The target is the cytotoxic translational repressor of a toxin-antitoxin stability system from Micrococcales.

Target sequence: MSLPFRWIPAFKDDLKALPKDVQKAAIEMLFSLARGEASGAPLYDHPAIGDLSDCRKVYLDPDPEHATRPRYRLVYRERHGGLHGMMVEAIAAGERYDMDAYVRAAANLGRTAT

Starting nanobody, numbered sequentially along the chain: QVQLQESGGGLVQAGGSLRLSCAASGRFSSKFAMGWFRQAPGKEREFVTAISSSGGRTNYADSVKGRFTISRDNAKNTAYLQMNSLKPEDTAVYYCAGALFGFGSGADQYQYWGQGTQVTVSS

Predicted complex (target, then binder):
Amino acid sequence: MSLPFRWIPAFKDDLKALPKDVQKAAIEMLFSLARGEASGAPLYDHPAIGDLSDCRKVYLDPDPEHATRPRYRLVYRERHGGLHGMMVEAIAAGERYDMDAYVRAAANLGRTAT
Amino acid sequence: QVQLQESGGGLVQAGGSLRLSCAASGRFSSKFAMGWFRQAPGKEREFVTAISSSGGRTNYADSVKGRFTISRDNAKNTAYLQMNSLKPEDTAVYYCAGALFGFGSGADQYQYWGQGTQVTVSS
């Protein structure tokens, strides 16, 4: 069966580097995003990082019960395919601190300013 | 087919009380942390309170501490917001929000949203 979402090749390397619980959380979230059941928050052009204005983010944490400050981000974009369909494409995953997930997303898309 | 449905909004005099409910249904909804946000006309959406999926942890904005109480009934998959000592400044549309991976104060942490219920506090 084909998945209801896609990913760029670099995303798989990002995902494999994360804890297994976060990998599972990211995949479950991608299904929910692709079904239109969940929505992430928009990202912006980050001059020090790169232009992510076509991307969105969701937060993830392996211990949600204690997570007032979730530790990980999934970066994705919405691409319009089919008649009225929305295609979710996973771009990057990484830590929240030091903007790690955003730095990875810009690099994965070839958009770093420097 | 995930749905968050608010109820219990309305008009109330200052000093009065209101209780909002948010019933969650659909995929993963039993695992949501549940939050309440509010938005007054011309203002940004503001965090009010949130409760962890087990109900064991809560988070309150300073502006509502001591007046508002969040709770949940996991058998009914429903969160409640008890609002006491209401002030005209509490007038807003109140939104229920759900998140799988946290219950912090940022709206960007919540992936699931209800349609909102109006709360109006008259002087």

Every structure and outcome here is computed, and none comes from a binding experiment.

Problem: Round 1 makes F103T and G104K in the binder's CDR3. What happens?

Solution: Predicted affinity falls sharply, and the variant cannot be placed reliably. Phe103 normally lies against the target's His66, Ala67 and Thr68, while Gly104 only grazes that loop. Removing the ring or crowding the loop with lysine could be responsible. The starting design remains the running best.

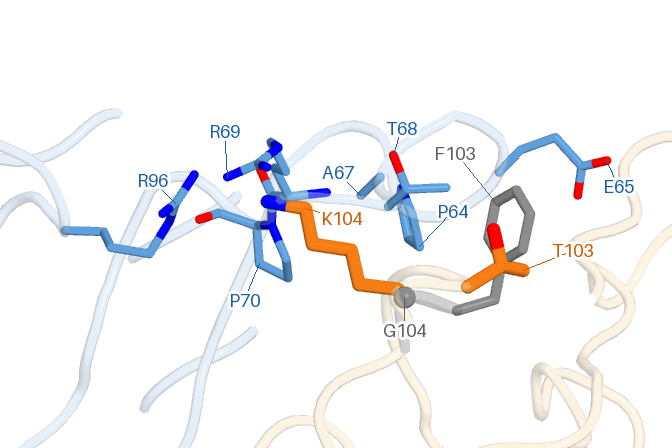
F103T and G104K laid onto the earlier pose near target Ala67 and Thr68, with old side chains gray, new ones orange and target residues blue. In every panel, a dashed line is a polar contact in that particular model; only those that persist from model to model count as bonds in the text.

Problem: How do G102S and Q111N, both in CDR3, fare in round 2?

Solution: Predicted affinity rises, and both mutations are kept. Ser102 rests on target Pro70, which glycine scarcely reached. The shorter Asn111 gives up packing on target Ala38 and Ser39 but adds a second hydrogen bond to the Ser39 backbone. Either change could supply the gain.

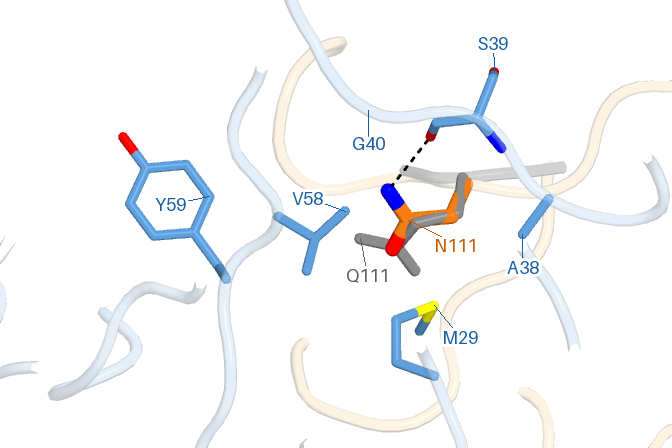
Q111N beside target Met29, Ala38 and Ser39.

Problem: Round 3 pairs F28S in CDR1 with S102F in CDR3. What follows?

Solution: The result is a large fall in predicted affinity, with no trustworthy pose. Serine removes the ring that lay on target Glu28, and phenylalanine may be too bulky for the space beside target Pro70. Neither is kept.

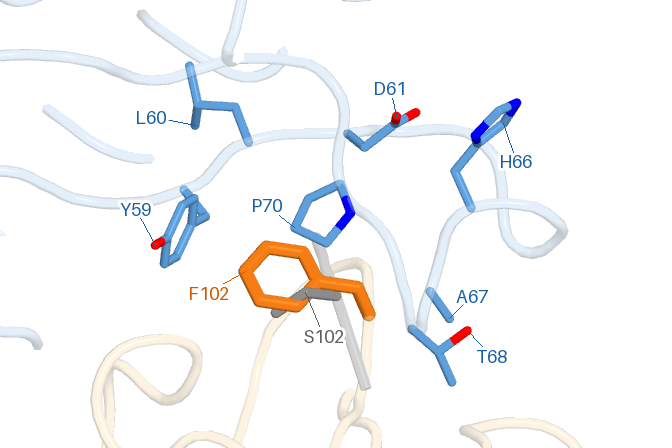
S102F near target Ala67 and Pro70.

Problem: What do F28T in CDR1 and F101L in CDR3 do in round 4?

Solution: Predicted affinity falls steeply, so both are dropped. Thr28 loses touch with target Glu28. Leu101 still meets target Met29 and Leu60 and reaches Pro64, but loses Ala25 and a backbone hydrogen bond to Asp61. The smaller side chains probably cover this surface less well.

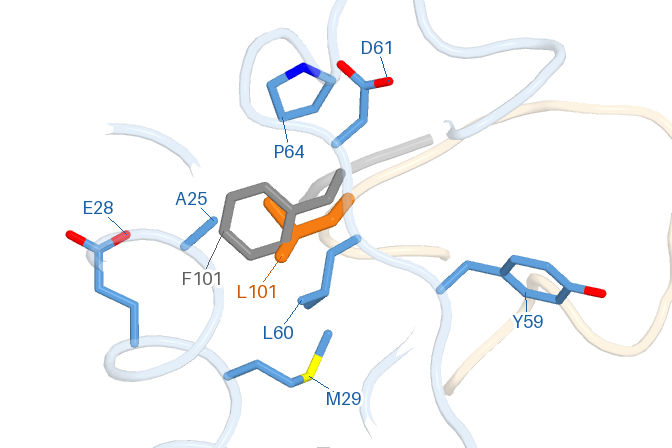
F101L among target Ala25, Met29, Leu60 and Pro64.

Problem: Round 5 tries F101R and N111Y in CDR3. How does the design respond?

Solution: Predicted affinity falls a long way, and the binding geometry becomes uncertain. Arginine brings charge to the nonpolar patch of target Ala25, Met29 and Leu60, while tyrosine adds bulk where Asn111 bonded to target Ser39. Either could disrupt the fit, and the running best stands.

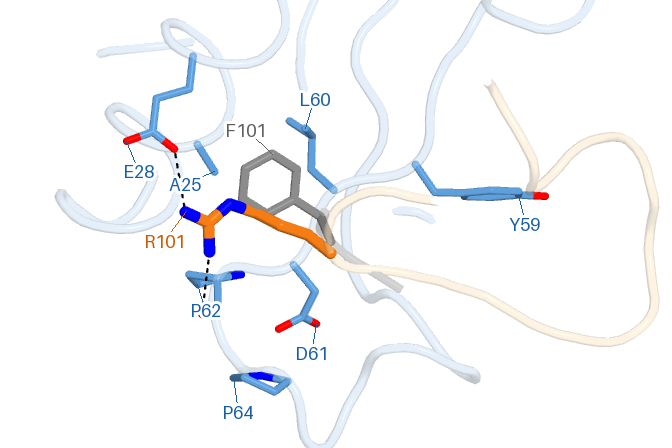
F101R near target Ala25 and Leu60.

Problem: What is the effect of S52N, in CDR2, in round 6?

Solution: Predicted affinity rises, making this the running best. Ser52 offered one hydrogen bond to target Glu65. Asn52 bonds to both its side chain and its backbone and packs against it, while the binder's Ser53 adds a backbone hydrogen bond. The longer amide appears well suited to holding this glutamate.

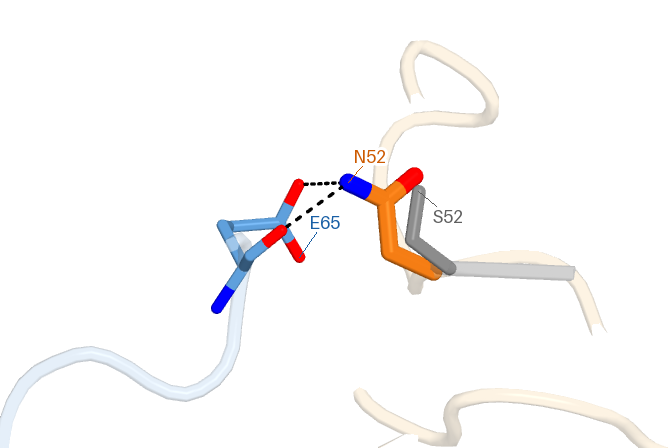
S52N beside target Glu65.

Problem: Round 7 combines S102G and F103L in CDR3. What changes?

Solution: Predicted affinity falls heavily, and the pair is discarded. Gly102 trades packing on target Ala67 and Pro70 for a backbone bond to Pro64. Leu103 keeps its backbone bond to target Ala67 but loses the packing from Glu65 through Thr68. Since earlier designs tolerated Gly102, the missing ring is the likelier cause.

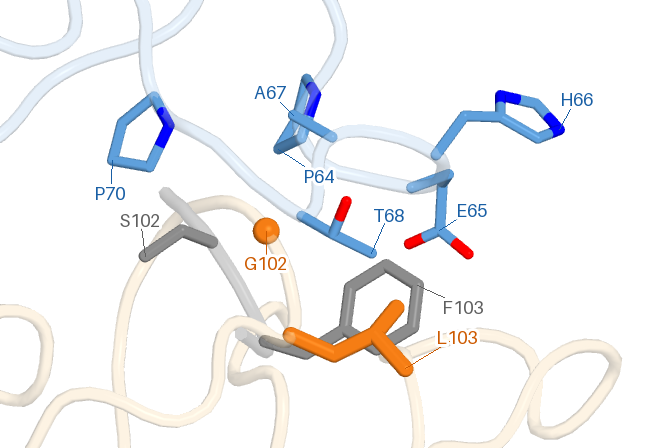
F103L and S102G along the target loop from Pro64 to Pro70.

Problem: Where do F101W and N111I, in CDR3, take the design in round 8?

Solution: Predicted affinity falls substantially, and neither carries forward. Trp101 extends phenylalanine's contacts to target Glu28 and Pro64. Ile111 packs on target Met29, Ala38 and Ser39 but cannot make asparagine's side-chain hydrogen bond. The added packing leaves the size of the loss unexplained.

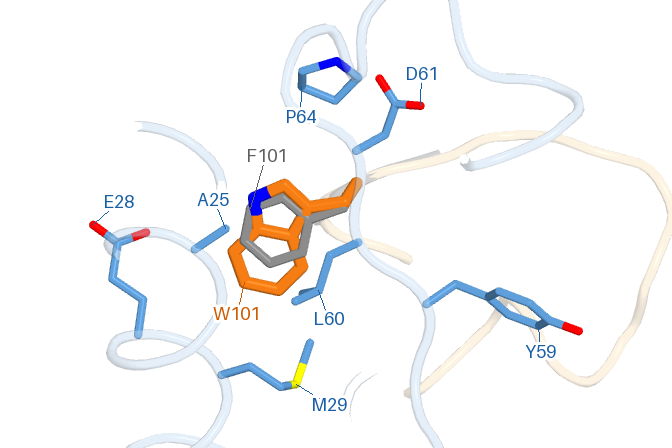
F101W among target Ala25, Glu28, Met29, Leu60 and Pro64.

Problem: Round 9 brings S54A in CDR2 and F101Y in CDR3. What results?

Solution: Predicted affinity holds about level, and the running best stays. Tyr101 preserves the ring's packing and adds a hydrogen bond to target Glu28. Ala54 keeps its backbone bond to target Glu65, but the side-chain bonds from binder positions 53 and 54 disappear. The effects may be small or may cancel.

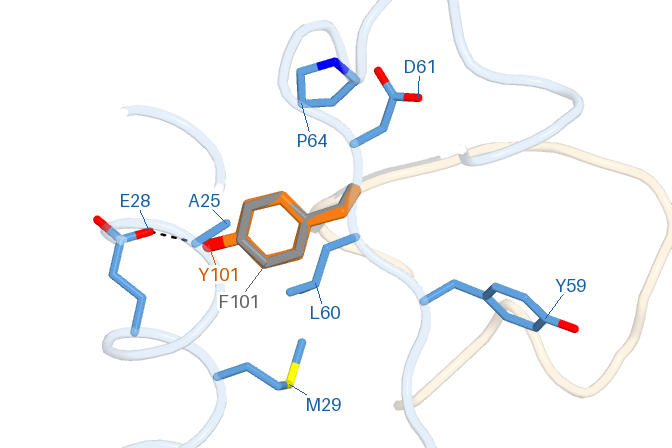
F101Y near target Glu28, Met29 and Leu60.

Problem: What comes of K31A in CDR1 and S54P in CDR2 in round 10?

Solution: Predicted affinity falls, so both are set aside. Alanine removes Lys31's salt bridge to target Glu28. Proline, lacking a backbone NH and a hydroxyl, merely packs on target Glu65, and the binder's Asn52 and Ser53 also lose bonds to that residue. Both losses plausibly matter.

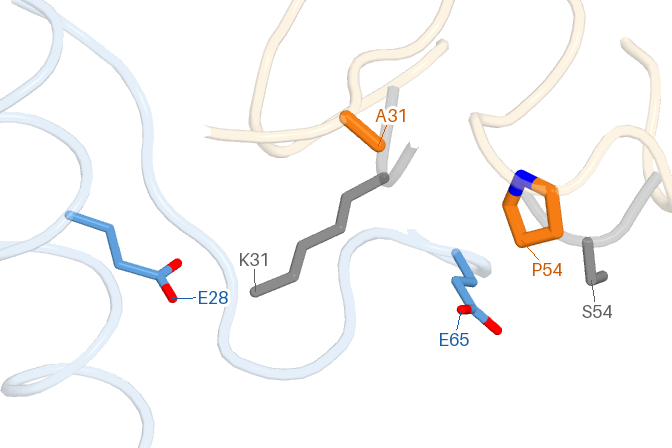
S54P and K31A with target Glu65 and Glu28.

Problem: Round 11 makes the CDR3 reversion N111Q. Does it matter?

Solution: Predicted affinity barely moves, and Asn111 stays. Glutamine retains the backbone pairing with target Ser39, exchanging the extra hydrogen bond for packing on Met29, Ala38, Ser39 and Val58. Either amide seems to serve, which hints that Ser102 supplied the gain in round 2.

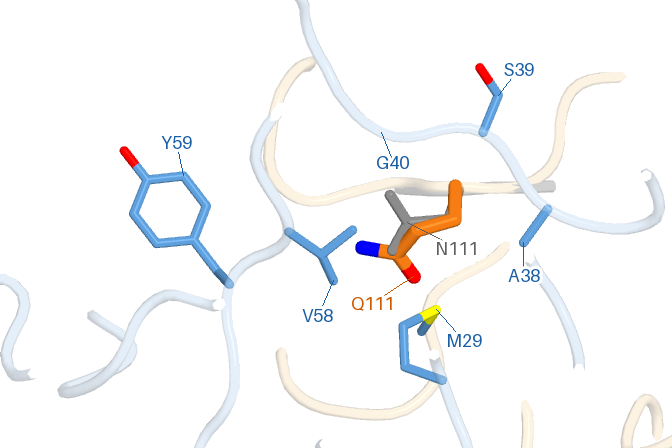
N111Q among target Met29, Ala38, Ser39 and Val58.

Problem: How does R27K, in CDR1, perform in round 12?

Solution: Predicted affinity falls, and arginine is retained. Arg27 packs on target Arg35 and Glu37. Lysine loses that packing yet remains near the like charge of Arg35. Arginine's broad, flat tip probably offsets a repulsion that lysine cannot.

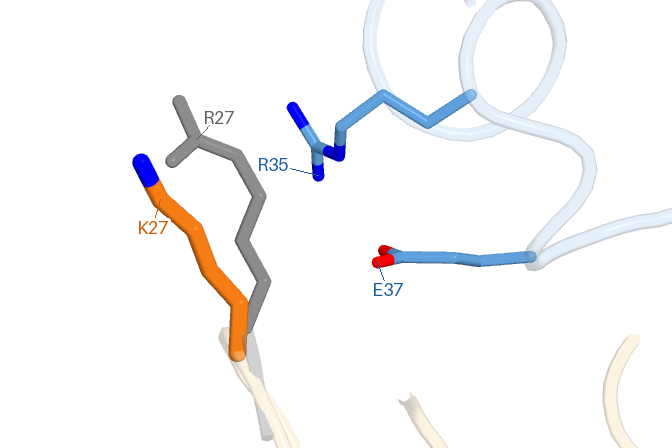
R27K beside target Arg35 and Glu37.

Problem: Round 13 joins N59L, by CDR2, to F101E in CDR3. What is the outcome?

Solution: A steep fall in predicted affinity rules the pair out. Leu59 packs on target Thr68, which asparagine only brushed. Glu101 loses target Met29 and puts a negative charge against nonpolar Ala25 and Leu60, near Glu28, making it the more plausible cause.

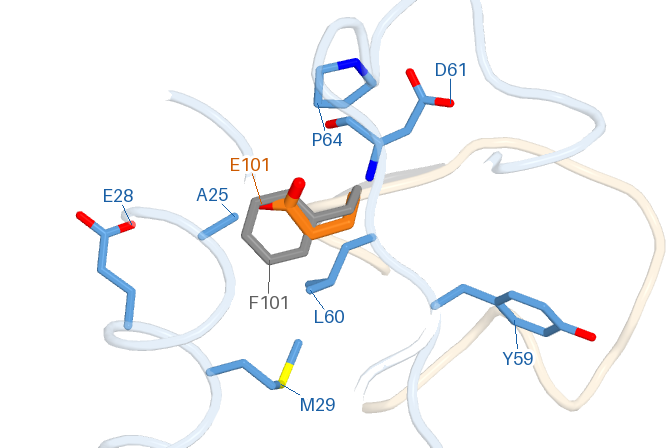
F101E near target Ala25, Glu28, Met29 and Leu60.

Problem: What does Y112Q, in CDR3, do in round 14?

Solution: Predicted affinity is essentially unchanged, so Tyr112 remains. Its hydrogen bond to target Ser32 and packing on Glu37 and Ala38 give way to a bond to the Glu37 backbone. New target contacts from the binder's Gln1 and Phe28 may compensate.

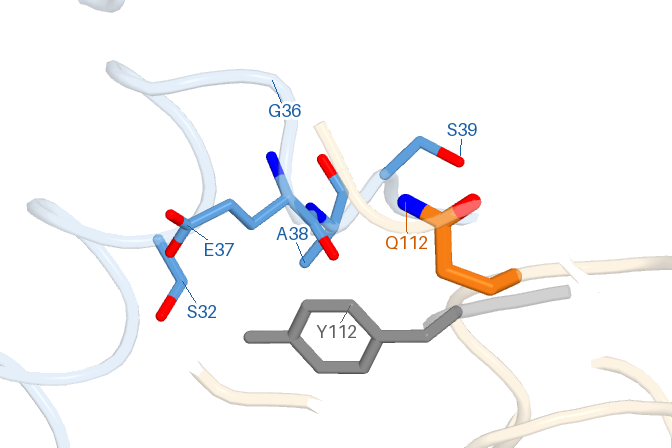
Y112Q near target Ser32, Glu37 and Ala38.

Problem: Round 15 tests N52S in CDR2 with N111H in CDR3. How do they fare?

Solution: Predicted affinity falls sharply, with no dependable placement on the target. Serine gives up asparagine's fuller hold on target Glu65, but earlier designs tolerated it. That casts suspicion on histidine's rigid ring beside target Ser39. The running best is unchanged.

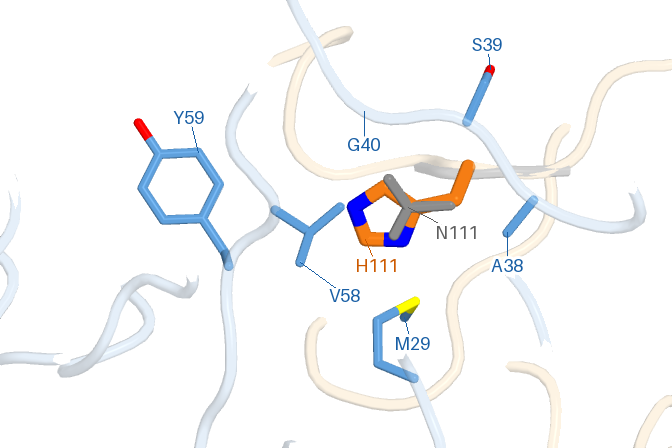
N111H near target Met29 and Ser39.

Problem: What follows from F28R in CDR1 and S54A in CDR2 in round 16?

Solution: Predicted affinity rises, and both join the running best. Arg28 packs on target Glu28 as phenylalanine did and adds a salt bridge. Ala54 keeps only its backbone bond to target Glu65, and binder Ser53 also loses a side-chain bond there. The new charge pair is the likely benefit, though it is not tested alone.

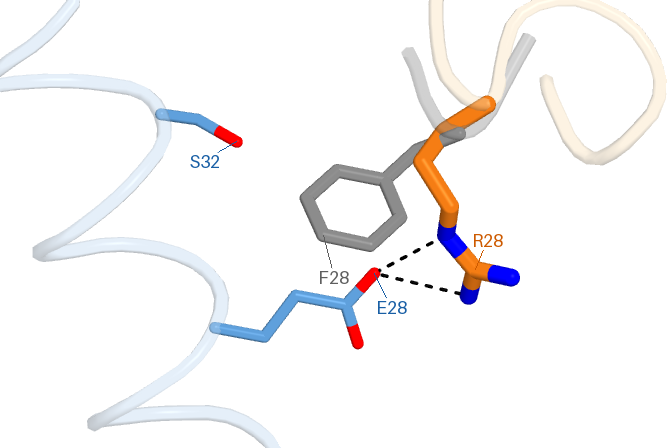
F28R near target Glu28 and Ser32.

Problem: Round 17 introduces D108L and N111V in CDR3. What happens?

Solution: Predicted affinity falls greatly, and no convincing pose emerges. Leucine cannot reproduce Asp108's salt bridge to target Lys57 or its hydrogen bond to Tyr59. Valine lacks the amide that bonded to target Ser39. Either loss could be decisive, and neither mutation is kept.

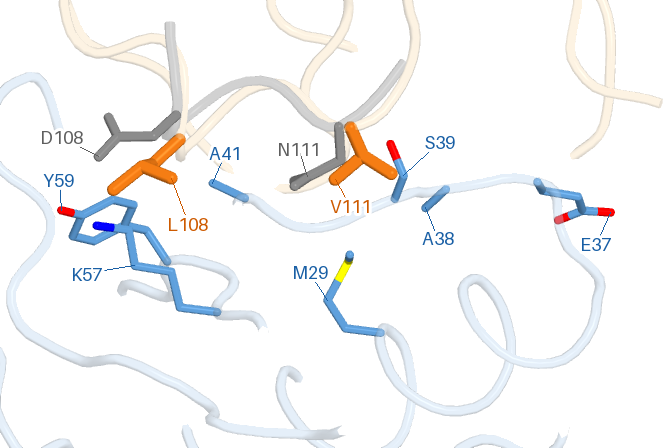
N111V and D108L laid onto the earlier pose near target Ser39, Lys57 and Tyr59.

Problem: How does F103Y, in CDR3, compare in round 18?

Solution: Predicted affinity stays much the same, and Phe103 is retained. Tyrosine repeats the packing from target Glu65 through Thr68 and the backbone bond to Ala67. The ring seems to do the work, with the hydroxyl finding no partner.

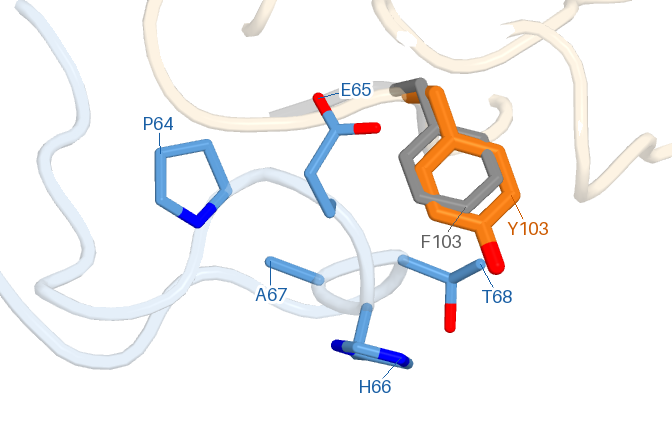
F103Y against target Glu65, His66, Ala67 and Thr68.

Problem: Round 19 makes N52K in CDR2. What is the effect?

Solution: Predicted affinity falls by a wide margin, so Asn52 stays. Despite its opposite charge, lysine makes no stable contact with target Glu65. The binder's Ser53 and Ala54 lose their backbone bonds to that residue, and its Arg57 loses a bond to target His66. Lysine is probably too long for this close network.

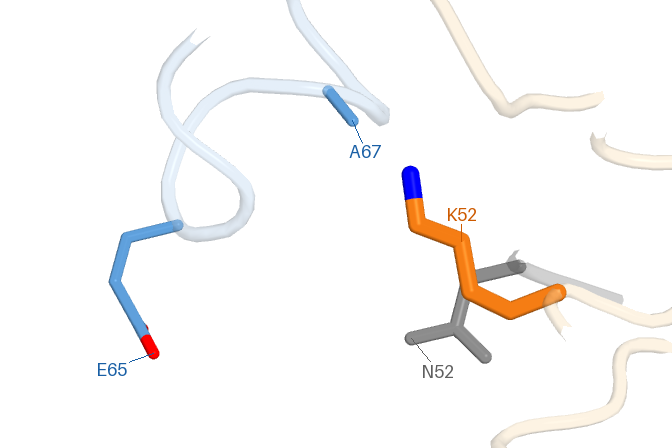
N52K near target Glu65 and Ala67.

The overall best comes from round 16 and carries F28R, S52N, S54A, G102S and Q111N. Its modelled interface is confident, and its predicted affinity is far above the starting design's.

Final sequence: QVQLQESGGGLVQAGGSLRLSCAASGRRSSKFAMGWFRQAPGKEREFVTAINSAGGRTNYADSVKGRFTISRDNAKNTAYLQMNSLKPEDTAVYYCAGALFSFGSGADQYNYWGQGTQVTVSS

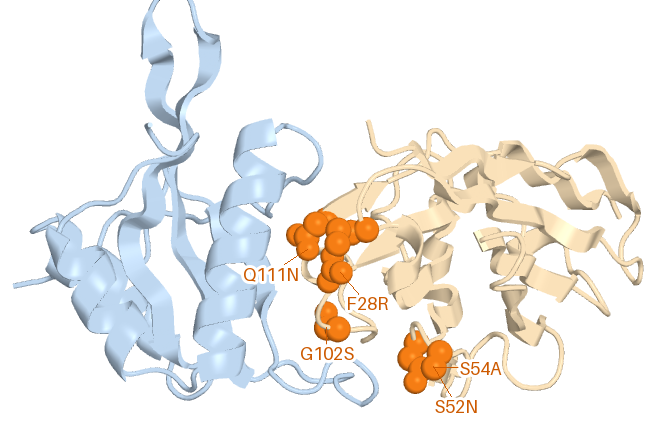
The whole final complex, with the target pale blue, the binder pale orange and side chains that differ from the start as orange spheres.

Against this target, the predictions favor two aromatic anchors in the binder's CDR3: phenylalanine or tyrosine at 101 on target Ala25, Met29 and Leu60, and at 103 along Glu65 to Thr68. Between them, the binder does well with a small serine at 102. The best models also keep binder Asp108 against target Lys57 and Tyr59, and an amide at 111 beside target Ser39. Binder position 112 accepts tyrosine or glutamine.

In CDR2, the predictions favor asparagine at 52 and free backbone NH groups at 53 and 54, all holding target Glu65. In CDR1, they favor arginine at 27 against target Arg35 and Glu37, and positive side chains at 28 and 31 near target Glu28.

The clearest things to avoid in the binder are lysines at 27 and 52, each predicted to weaken binding on its own. Paired mutations also argue, less firmly, against charge, leucine or tryptophan at 101, bulk at 102, loss of the ring at 103, leucine at 108, rings or branched nonpolar side chains at 111, small side chains at 28, and proline at 54.